Nanobody mutations against a TIGR04076 family protein

Target, a TIGR04076 family protein: MAHYADTSVNSLEGDTFQLYDLRIEVVCPPGERIMCGAKEGDYFTLEGEMLYLPPGQGISIYSLGAVLPLLAAKQRMTSKNDWMSTDADVACPDPNCPSRLRIVRTGVRTFKHGDTTVVPLHPKGPAKE

Starting nanobody, numbered sequentially along the chain: EVQLVESGGGLVQPGGSLRLSCAASGFDLSNYQISWVRQAPGKGLEWIGRIDFEGDLKYNPSLKSLVTISRDNSKNTLYLQMNSLRAEDTATYYCARGLVTAGPTRISRRFVPYWGQGTTVTVSS

A model of the two together, with the target as the first chain:
Amino acid sequence: MAHYADTSVNSLEGDTFQLYDLRIEVVCPPGERIMCGAKEGDYFTLEGEMLYLPPGQGISIYSLGAVLPLLAAKQRMTSKNDWMSTDADVACPDPNCPSRLRIVRTGVRTFKHGDTTVVPLHPKGPAKE
Amino acid sequence: EVQLVESGGGLVQPGGSLRLSCAASGFDLSNYQISWVRQAPGKGLEWIGRIDFEGDLKYNPSLKSLVTISRDNSKNTLYLQMNSLRAEDTATYYCARGLVTAGPTRISRRFVPYWGQGTTVTVSS
């Protein structure tokens, strides 16, 4: 089934799209103690669809698990009325730990569809399966 | 390759003005949050301000009266205009991509994935 023009791609070039780059940073309220093994200021980034850690820095597997469901969504340009556009903080999974992971959009990266997947865009096509 | 190159530093008299430049390559500067940071001799890093990818500016409150950040997208260049310079403004000035700050505290080089080489400003008679 291949009969539609896809106008969700960046129309200026016809085959591009954009994602936000992200920074995810450990923050802790002043005077509180981080209980999950992270250190305040620890971070990782998403640059496009790749996750980067600073050399020598780890990330808690439990904290990573808590933020993973949100990362791809935070990278997409959803409605400004979506709570995904406003909420940034994810609580530590340890209920005794006051730390948070803060997700921040840090920039906009342009991709070319053909550079990211072998599945072709839908050129315009007649109605078909 | 992402690169940031600062320029425009030098010797300036007290009370003088100076404009620093940060030339970006490997990315469109207008699509990213870019910060200015400085380091005085023997001191830690101090956040000056930033422009985000929506064009919104934020400044260190203690420096706000002295500095103006602007951007020329056609030249892919960020600027820091500094006025009424004092000896305490002597520092190496850097631009950085990927620094997310709630304010002027807690800056370390390890918290910045992309960092320029810096340009040195000396304020002296």

All structures and outcomes here are computed predictions, and none has been checked by experiment.

1. Does p.Tyr32Leu improve predicted binding over the template, meaning the best design so far? Result: No, it is a large regression. In the binder's CDR1 loop, Tyr32 hydrogen-bonds to target Asp21 and rests against that residue and Gly107. With leucine, the binder cannot be placed reliably on the target. Leucine has neither the hydroxyl nor the flat ring, and either may be needed here.

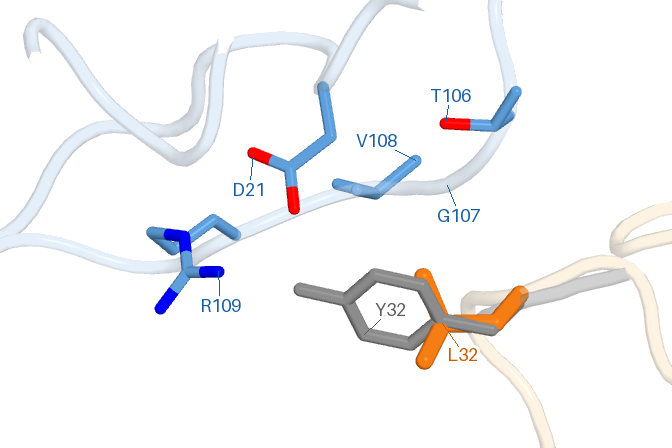
The p.Tyr32Leu variant is laid onto the template's pose, with the old side chain gray, the new one orange and target residues, including Asp21 and Gly107, blue. Throughout, dashed lines are the polar contacts of just the one model drawn; the text follows the consensus of the predictions, so the two can differ.

2. Is p.Phe111Ser predicted to bind better than the template, worse or the same? Result: Better, and it becomes the template. In CDR3, Phe111 lies against target Gly41 and makes a backbone hydrogen bond to target Arg23. Serine keeps only the bond. Binder Gly98 also loses its backbone bond to target Arg23, and binder Arg110 its salt bridge to target Asp42. These losses do not explain the gain, though a small side chain may let the loop settle more comfortably.

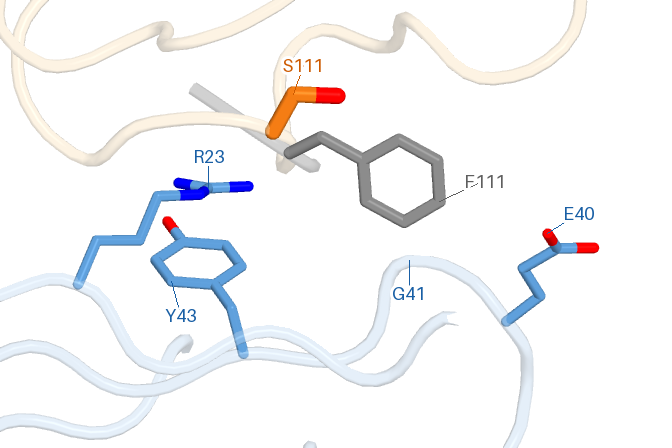
Mutation p.Phe111Ser is shown with target Arg23, Glu40, Gly41 and Tyr43.

3. If p.Ser111Ile goes into the binder, is the modelled complex more or less stable? Result: Less stable, so serine stays. Isoleucine retains the backbone bond to target Arg23 and adds contact with target Gly41 and Tyr43. The binder shifts, and its Gly98 bond and Arg110 salt bridge return. Serine thus outperforms two larger hydrophobic residues that touch more of the target, suggesting that bulk here has a cost.

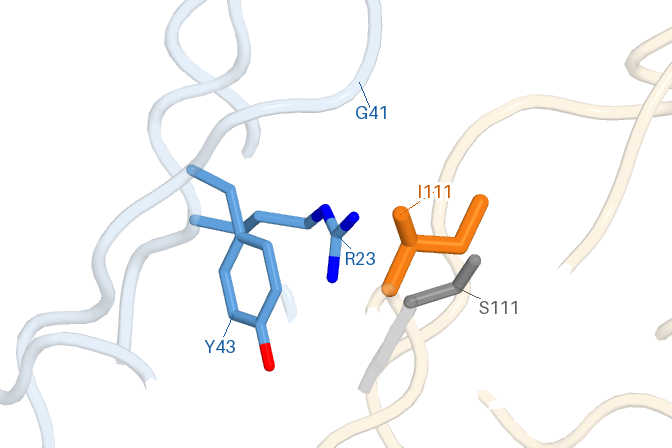
Mutation p.Ser111Ile appears beside target Arg23, Gly41 and Tyr43.

4. Can p.Tyr32Arg be regarded as beneficial for predicted engagement of the target? Result: No, it is highly detrimental. In the current template, Tyr32 hydrogen-bonds to both Asp21 and Arg109 of the target. The variant yields no trustworthy binding arrangement. Arginine could in principle pair with the aspartate, but it lacks the ring and may be repelled by the target's own arginine.

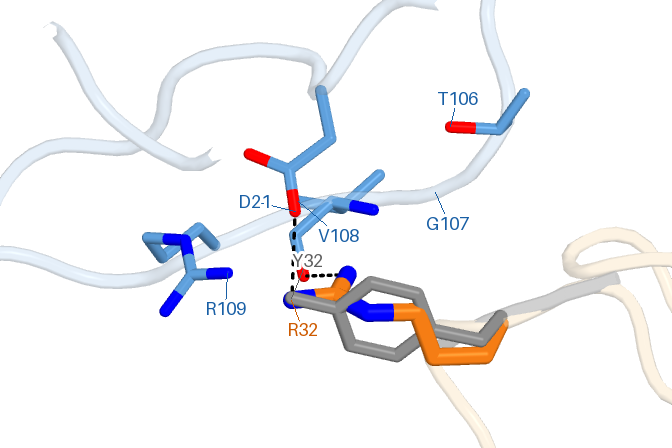
Mutation p.Tyr32Arg is drawn with target Asp21 and Thr106 through Arg109.

5. Is p.Gly26Asn/p.Tyr32Thr expected to make the binder stickier toward the target? Result: No, much less sticky. Binder position 26, in CDR1, has no lasting target contact before or after. Threonine at 32 only grazes target Thr106 and Gly107, giving up tyrosine's bonds to target Asp21 and Arg109. Its hydroxyl probably cannot reach far enough, although the two mutations are not separated here.

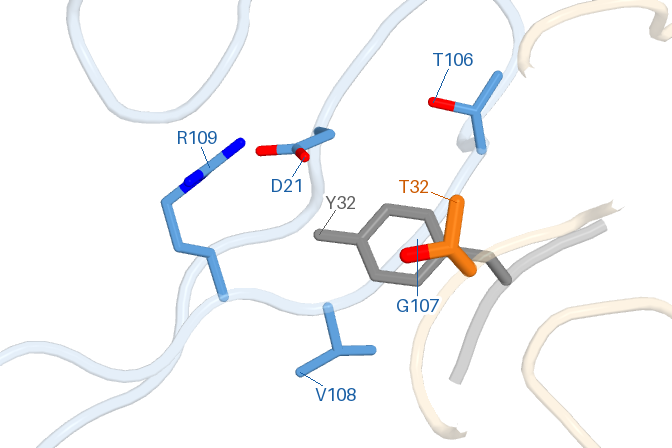
Mutation p.Tyr32Thr is shown with target Asp21, Thr106, Gly107 and Arg109.

6. Does p.Leu99Pro represent an improvement in computed binding? Result: No, a regression. Leu99, in CDR3, has no consistent partner on the target, whereas proline leans on target Arg23 and Thr106. However, the binder moves and its Val100 loses contact with target Val104. Proline restricts the backbone, which may pull its neighbor out of position.

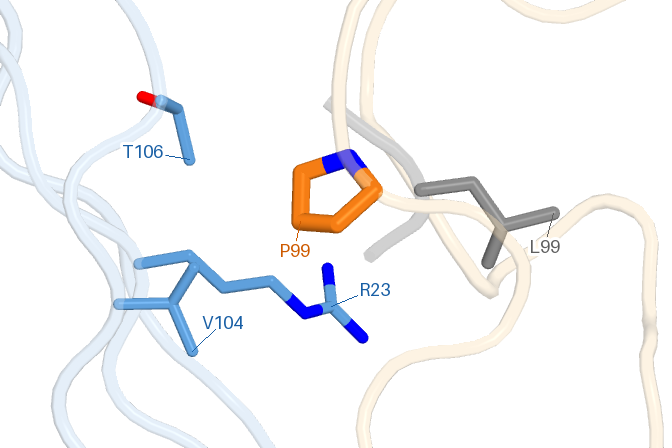
Mutation p.Leu99Pro appears with target Arg23, Val104 and Thr106.

7. Is predicted binding with p.Arg110Trp better than the template's, worse or the same? Result: Far worse. Arg110, in CDR3, makes a backbone hydrogen bond to target Tyr43, and with tryptophan no dependable complex emerges. That bond alone does not explain a side-chain preference. The bulky indole may not fit, or the positive charge may matter.

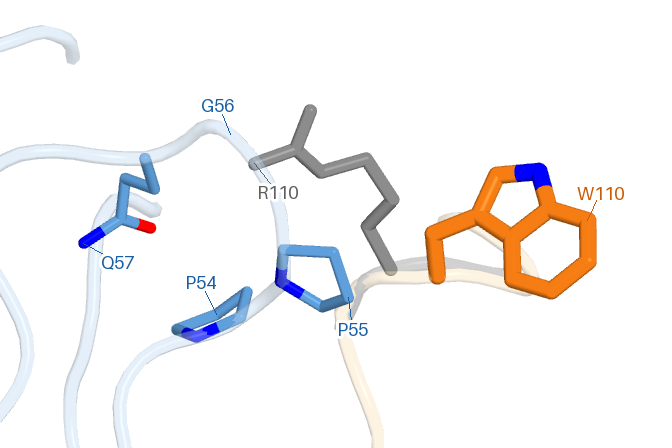
The p.Arg110Trp variant is laid onto the template's pose near target Pro54, Pro55, Gly56 and Gln57.

8. With p.Asn31Trp in the binder, is the predicted complex more or less stable? Result: Much less stable. Asn31, in CDR1, sits against target Val108, and their backbones share a hydrogen bond. Tryptophan preserves both interactions and also reaches target His3. The contacts leave the drop unexplained, though so large a ring may be awkward beside closely paired backbones.

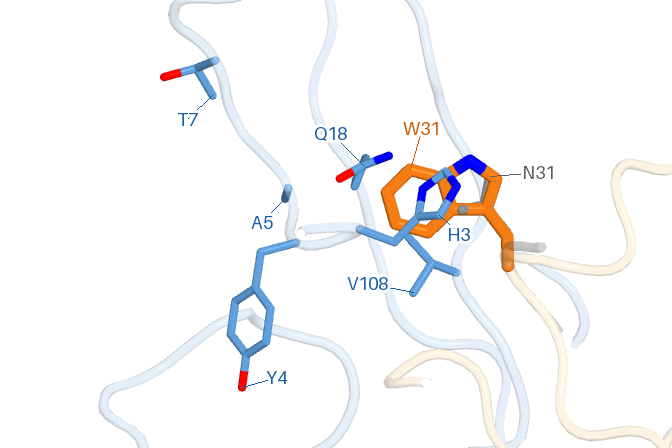
Mutation p.Asn31Trp is drawn among target residues including His3, Gln18 and Val108.

9. Can p.Asn31Gln/p.Tyr32Trp be considered beneficial for modelled engagement? Result: No, it is strongly detrimental. Glutamine keeps the backbone bond to target Val108 but loses the packing there. Tryptophan still covers target Asp21 and Gly107, without tyrosine's hydrogen bonds. Binder Ser111 gains a backbone bond to target Tyr43, but binder Arg97 and Tyr114 both let go of target Glu47. The CDR1 changes therefore seem to unsettle CDR3's polar contacts too.

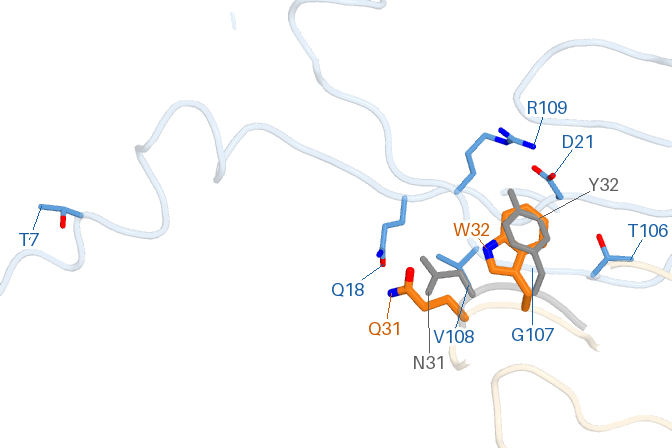
Mutations p.Asn31Gln/p.Tyr32Trp are shown with target residues including Asp21, Gly107, Val108 and Arg109.

10. Is p.Val100Tyr/p.Val112Tyr predicted to make the binder stickier? Result: No, far less sticky. In the template's CDR3, Val100 meets target Val104, while Val112 only brushes target Arg23 and Tyr43. With two tyrosines, the binder's placement becomes uncertain. Crowding is a plausible cause, but either ring could be responsible.

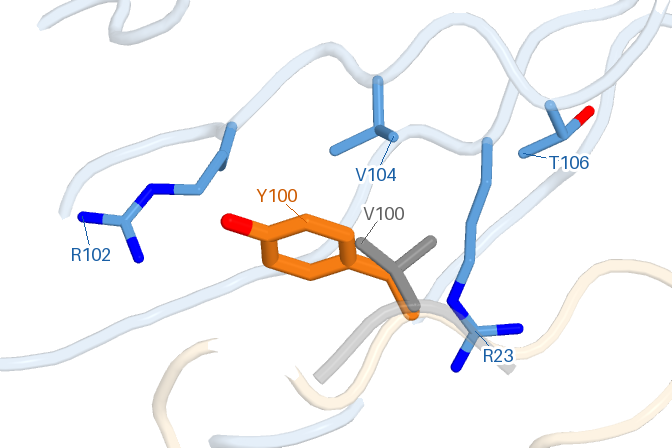
Mutation p.Val100Tyr appears with target Arg23, Arg102, Val104 and Thr106.

11. Does p.Val100Leu/p.Pro113Ser improve predicted binding? Result: No, it is a large regression. Both CDR3 residues supply nonpolar contact, Val100 to target Val104 and Pro113 to target Tyr43, and the variant finds no reliable fit. Leucine may be too long for valine's place, or serine may sacrifice proline's stiffness and its contact with the aromatic ring.

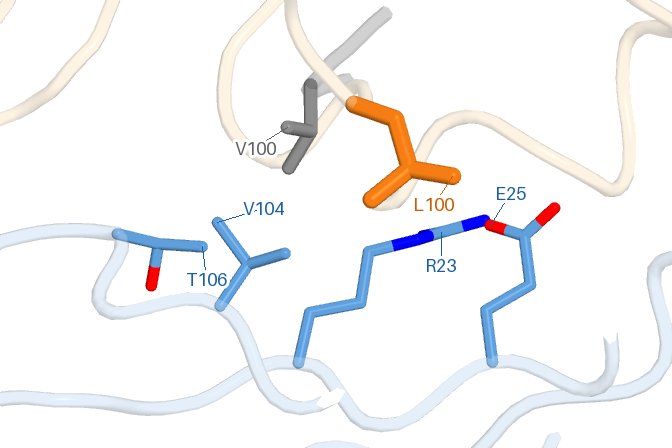
Mutation p.Val100Leu is drawn with target Arg23, Glu25, Val104 and Thr106.

12. Is p.Val112Lys/p.Tyr114Thr better than the template, worse or the same in computed binding? Result: Far worse. Binder Val112 is only lightly engaged, but Tyr114, at the end of CDR3, lies against target Glu47 and hydrogen-bonds to it. The variant cannot be positioned with confidence. Threonine is probably too short to replace tyrosine, and lysine may bring an unwelcome charge near target Arg23, but neither effect is isolated.

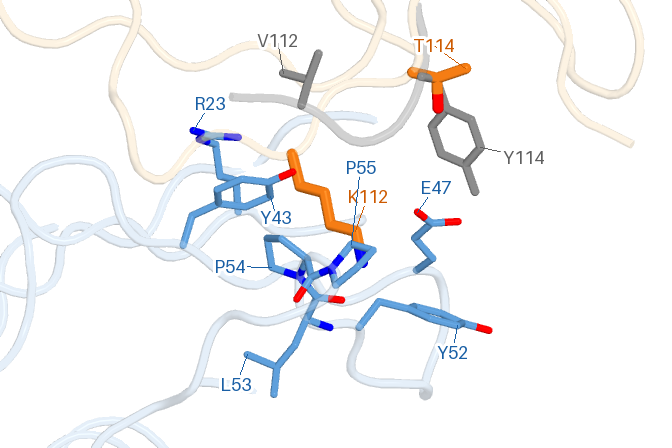
The p.Val112Lys/p.Tyr114Thr variant is laid onto the template's pose, with target residues including Arg23, Tyr43 and Glu47.

13. If the binder carries p.Phe27Ile, is the modelled complex more or less stable? Result: Less stable. Neither residue at this CDR1 position holds a contact with the target. Yet binder Asn31 loses its packing against target Val108, and binder Tyr32 loses both its bond and its packing with target Asp21. Phenylalanine probably supports the loop from within, positioning the residues that face the target.

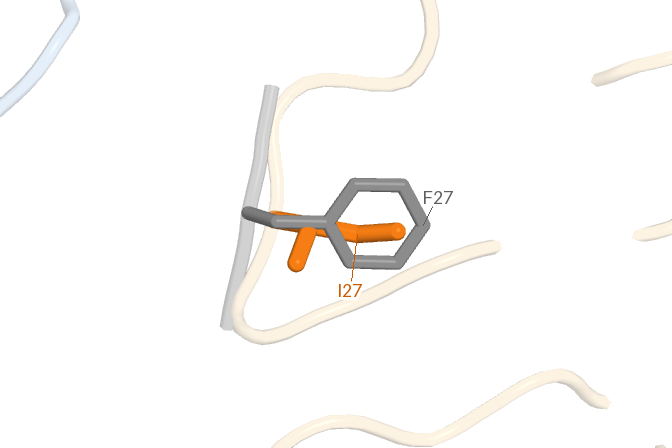
Mutation p.Phe27Ile is shown with no target residue close enough to draw.

14. Can p.Val112Ala be regarded as beneficial for predicted engagement? Result: Yes, it is beneficial, and it joins Ser111 in the template. Alanine, like valine, only skims target Arg23 and Tyr43, while binder Gly98 recovers its backbone bond to target Arg23. That bond also returns in several poorer variants, so it is an incomplete explanation. The smaller side chain may give CDR3 room to settle.

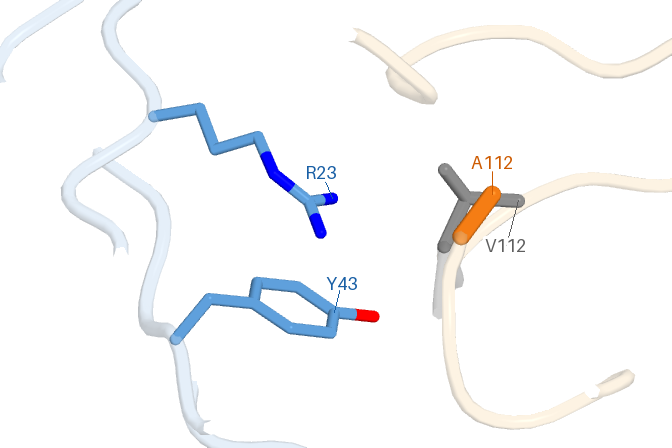
Mutation p.Val112Ala appears beside target Arg23 and Tyr43.

15. Is p.Gln33Leu/p.Arg110Lys expected to make the binder stickier? Result: Yes, stickier, and both mutations enter the template. In CDR1, leucine keeps glutamine's backbone-to-backbone bond with target Thr106 and adds packing against that residue. In CDR3, lysine preserves the positive charge and the backbone bond to target Tyr43. Leucine plausibly suits threonine's nonpolar surface, but the gain can be credited only to the pair.

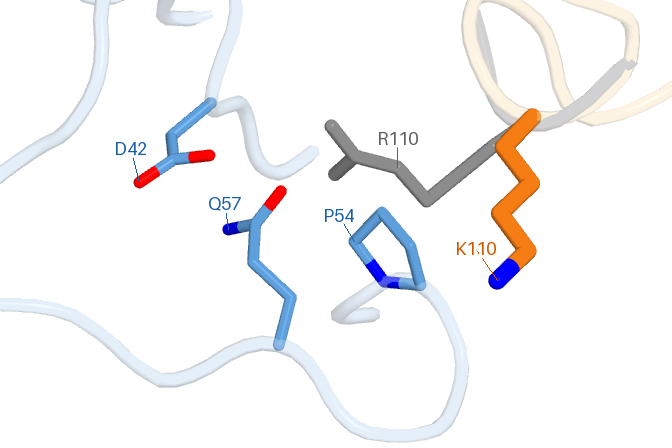
Mutation p.Arg110Lys is drawn with target Asp42, Pro54 and Gln57.

16. Does p.Tyr32Thr/p.Leu33Ile represent an improvement in modelled binding? Result: No, a large regression. Isoleucine maintains leucine's contacts with target Thr106. Threonine loses the bond to target Asp21 and scarcely reaches target Thr106 and Gly107, while the salt bridge from binder Arg97 to target Glu47 disappears. Together with trial 5, this points toward the missing tyrosine, although threonine is not tested alone.

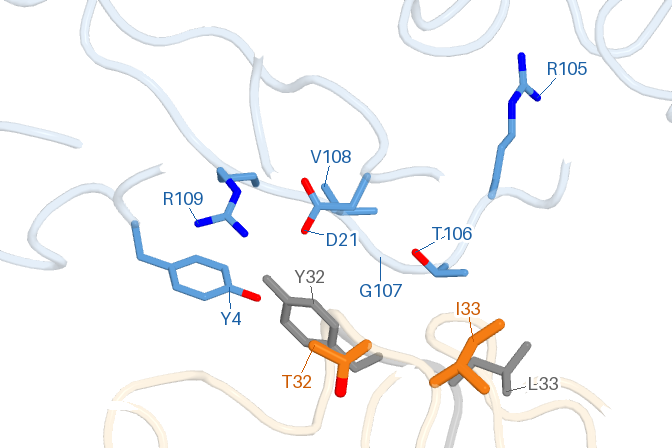
Mutations p.Tyr32Thr/p.Leu33Ile are shown with target residues including Asp21, Thr106 and Gly107.

17. With p.Glu54Met/p.Arg97Ser, is the predicted complex more or less stable? Result: Much less stable. Glu54, in CDR2, has only a glancing contact with target Lys80, which methionine drops. Arg97, in CDR3, forms a salt bridge with target Glu47 despite lying near the like charge of target Arg109. Serine has no lasting contact, and binder Tyr32 also loses its bond to target Asp21. The lost bridge seems the likelier cause, though methionine may contribute.

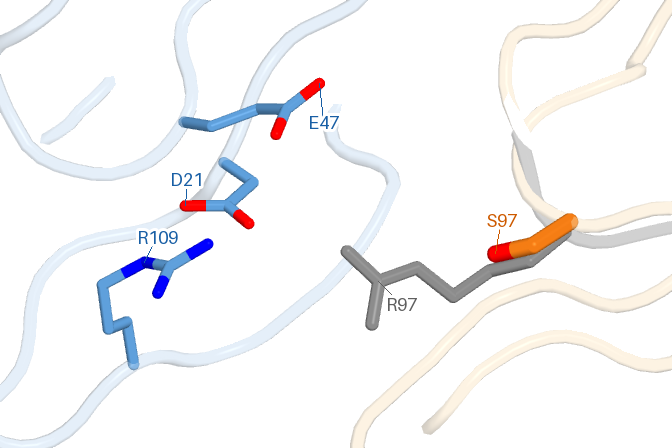
Mutation p.Arg97Ser appears with target Asp21, Glu47 and Arg109.

18. If p.Asn31Gln alone goes into the binder, is the computed complex more or less stable? Result: About equally stable, so the template keeps asparagine. Both amide residues rest against target Val108 and bond to its backbone. This tolerance suggests that tryptophan at binder position 32 is the main problem in trial 9, although the templates differ.

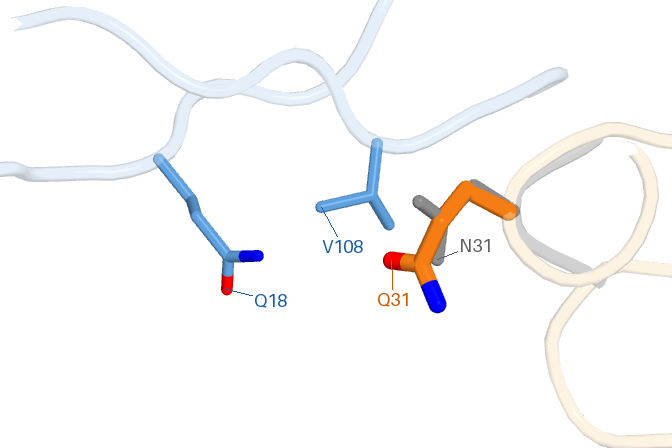
Mutation p.Asn31Gln is drawn with target Gln18 and Val108.

The best design overall carries p.Gln33Leu/p.Arg110Lys/p.Phe111Ser/p.Val112Ala. It is predicted to bind far better than the starting nanobody, with a confidently modelled interface.

Its sequence is: EVQLVESGGGLVQPGGSLRLSCAASGFDLSNYLISWVRQAPGKGLEWIGRIDFEGDLKYNPSLKSLVTISRDNSKNTLYLQMNSLRAEDTATYYCARGLVTAGPTRISRKSAPYWGQGTTVTVSS

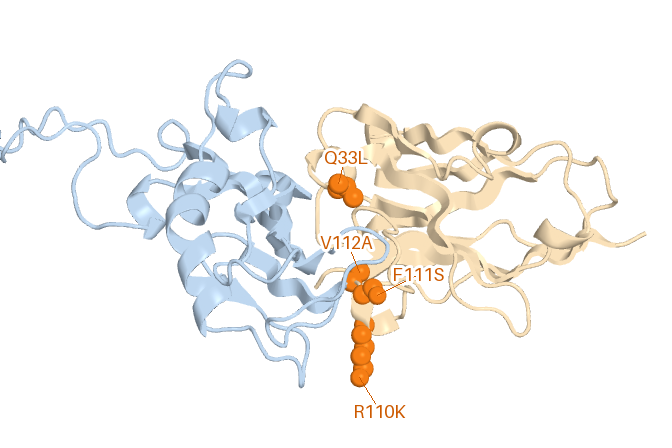
The whole final complex shows the target in pale blue, the binder in pale orange and side chains that differ from the start as orange spheres.

The predictions favor a binder whose CDR1 backbone pairs with the target strand at Thr106 and Val108. On the binder, this goes with an amide side chain at 31, leucine at 33 (tested together with Lys110) and, above all, tyrosine at 32 to reach target Asp21. Binder Phe27 appears to brace this loop, while binder Phe53, never varied, covers the same strand and target Tyr20.

In CDR3, the favored design holds target Glu47 with Arg97 and Tyr114, sets Val100 against target Arg23 and Val104, and rests Pro113 on target Tyr43, although these four binder positions are varied only in double mutants. Binder Gly98, Lys110 and Ser111 add backbone hydrogen bonds, and small side chains fare best at 111 and 112. The predictions discourage replacing binder Tyr32, placing tryptophan at 31 or 110, putting proline at 99, and adding bulk merely to touch more of the target.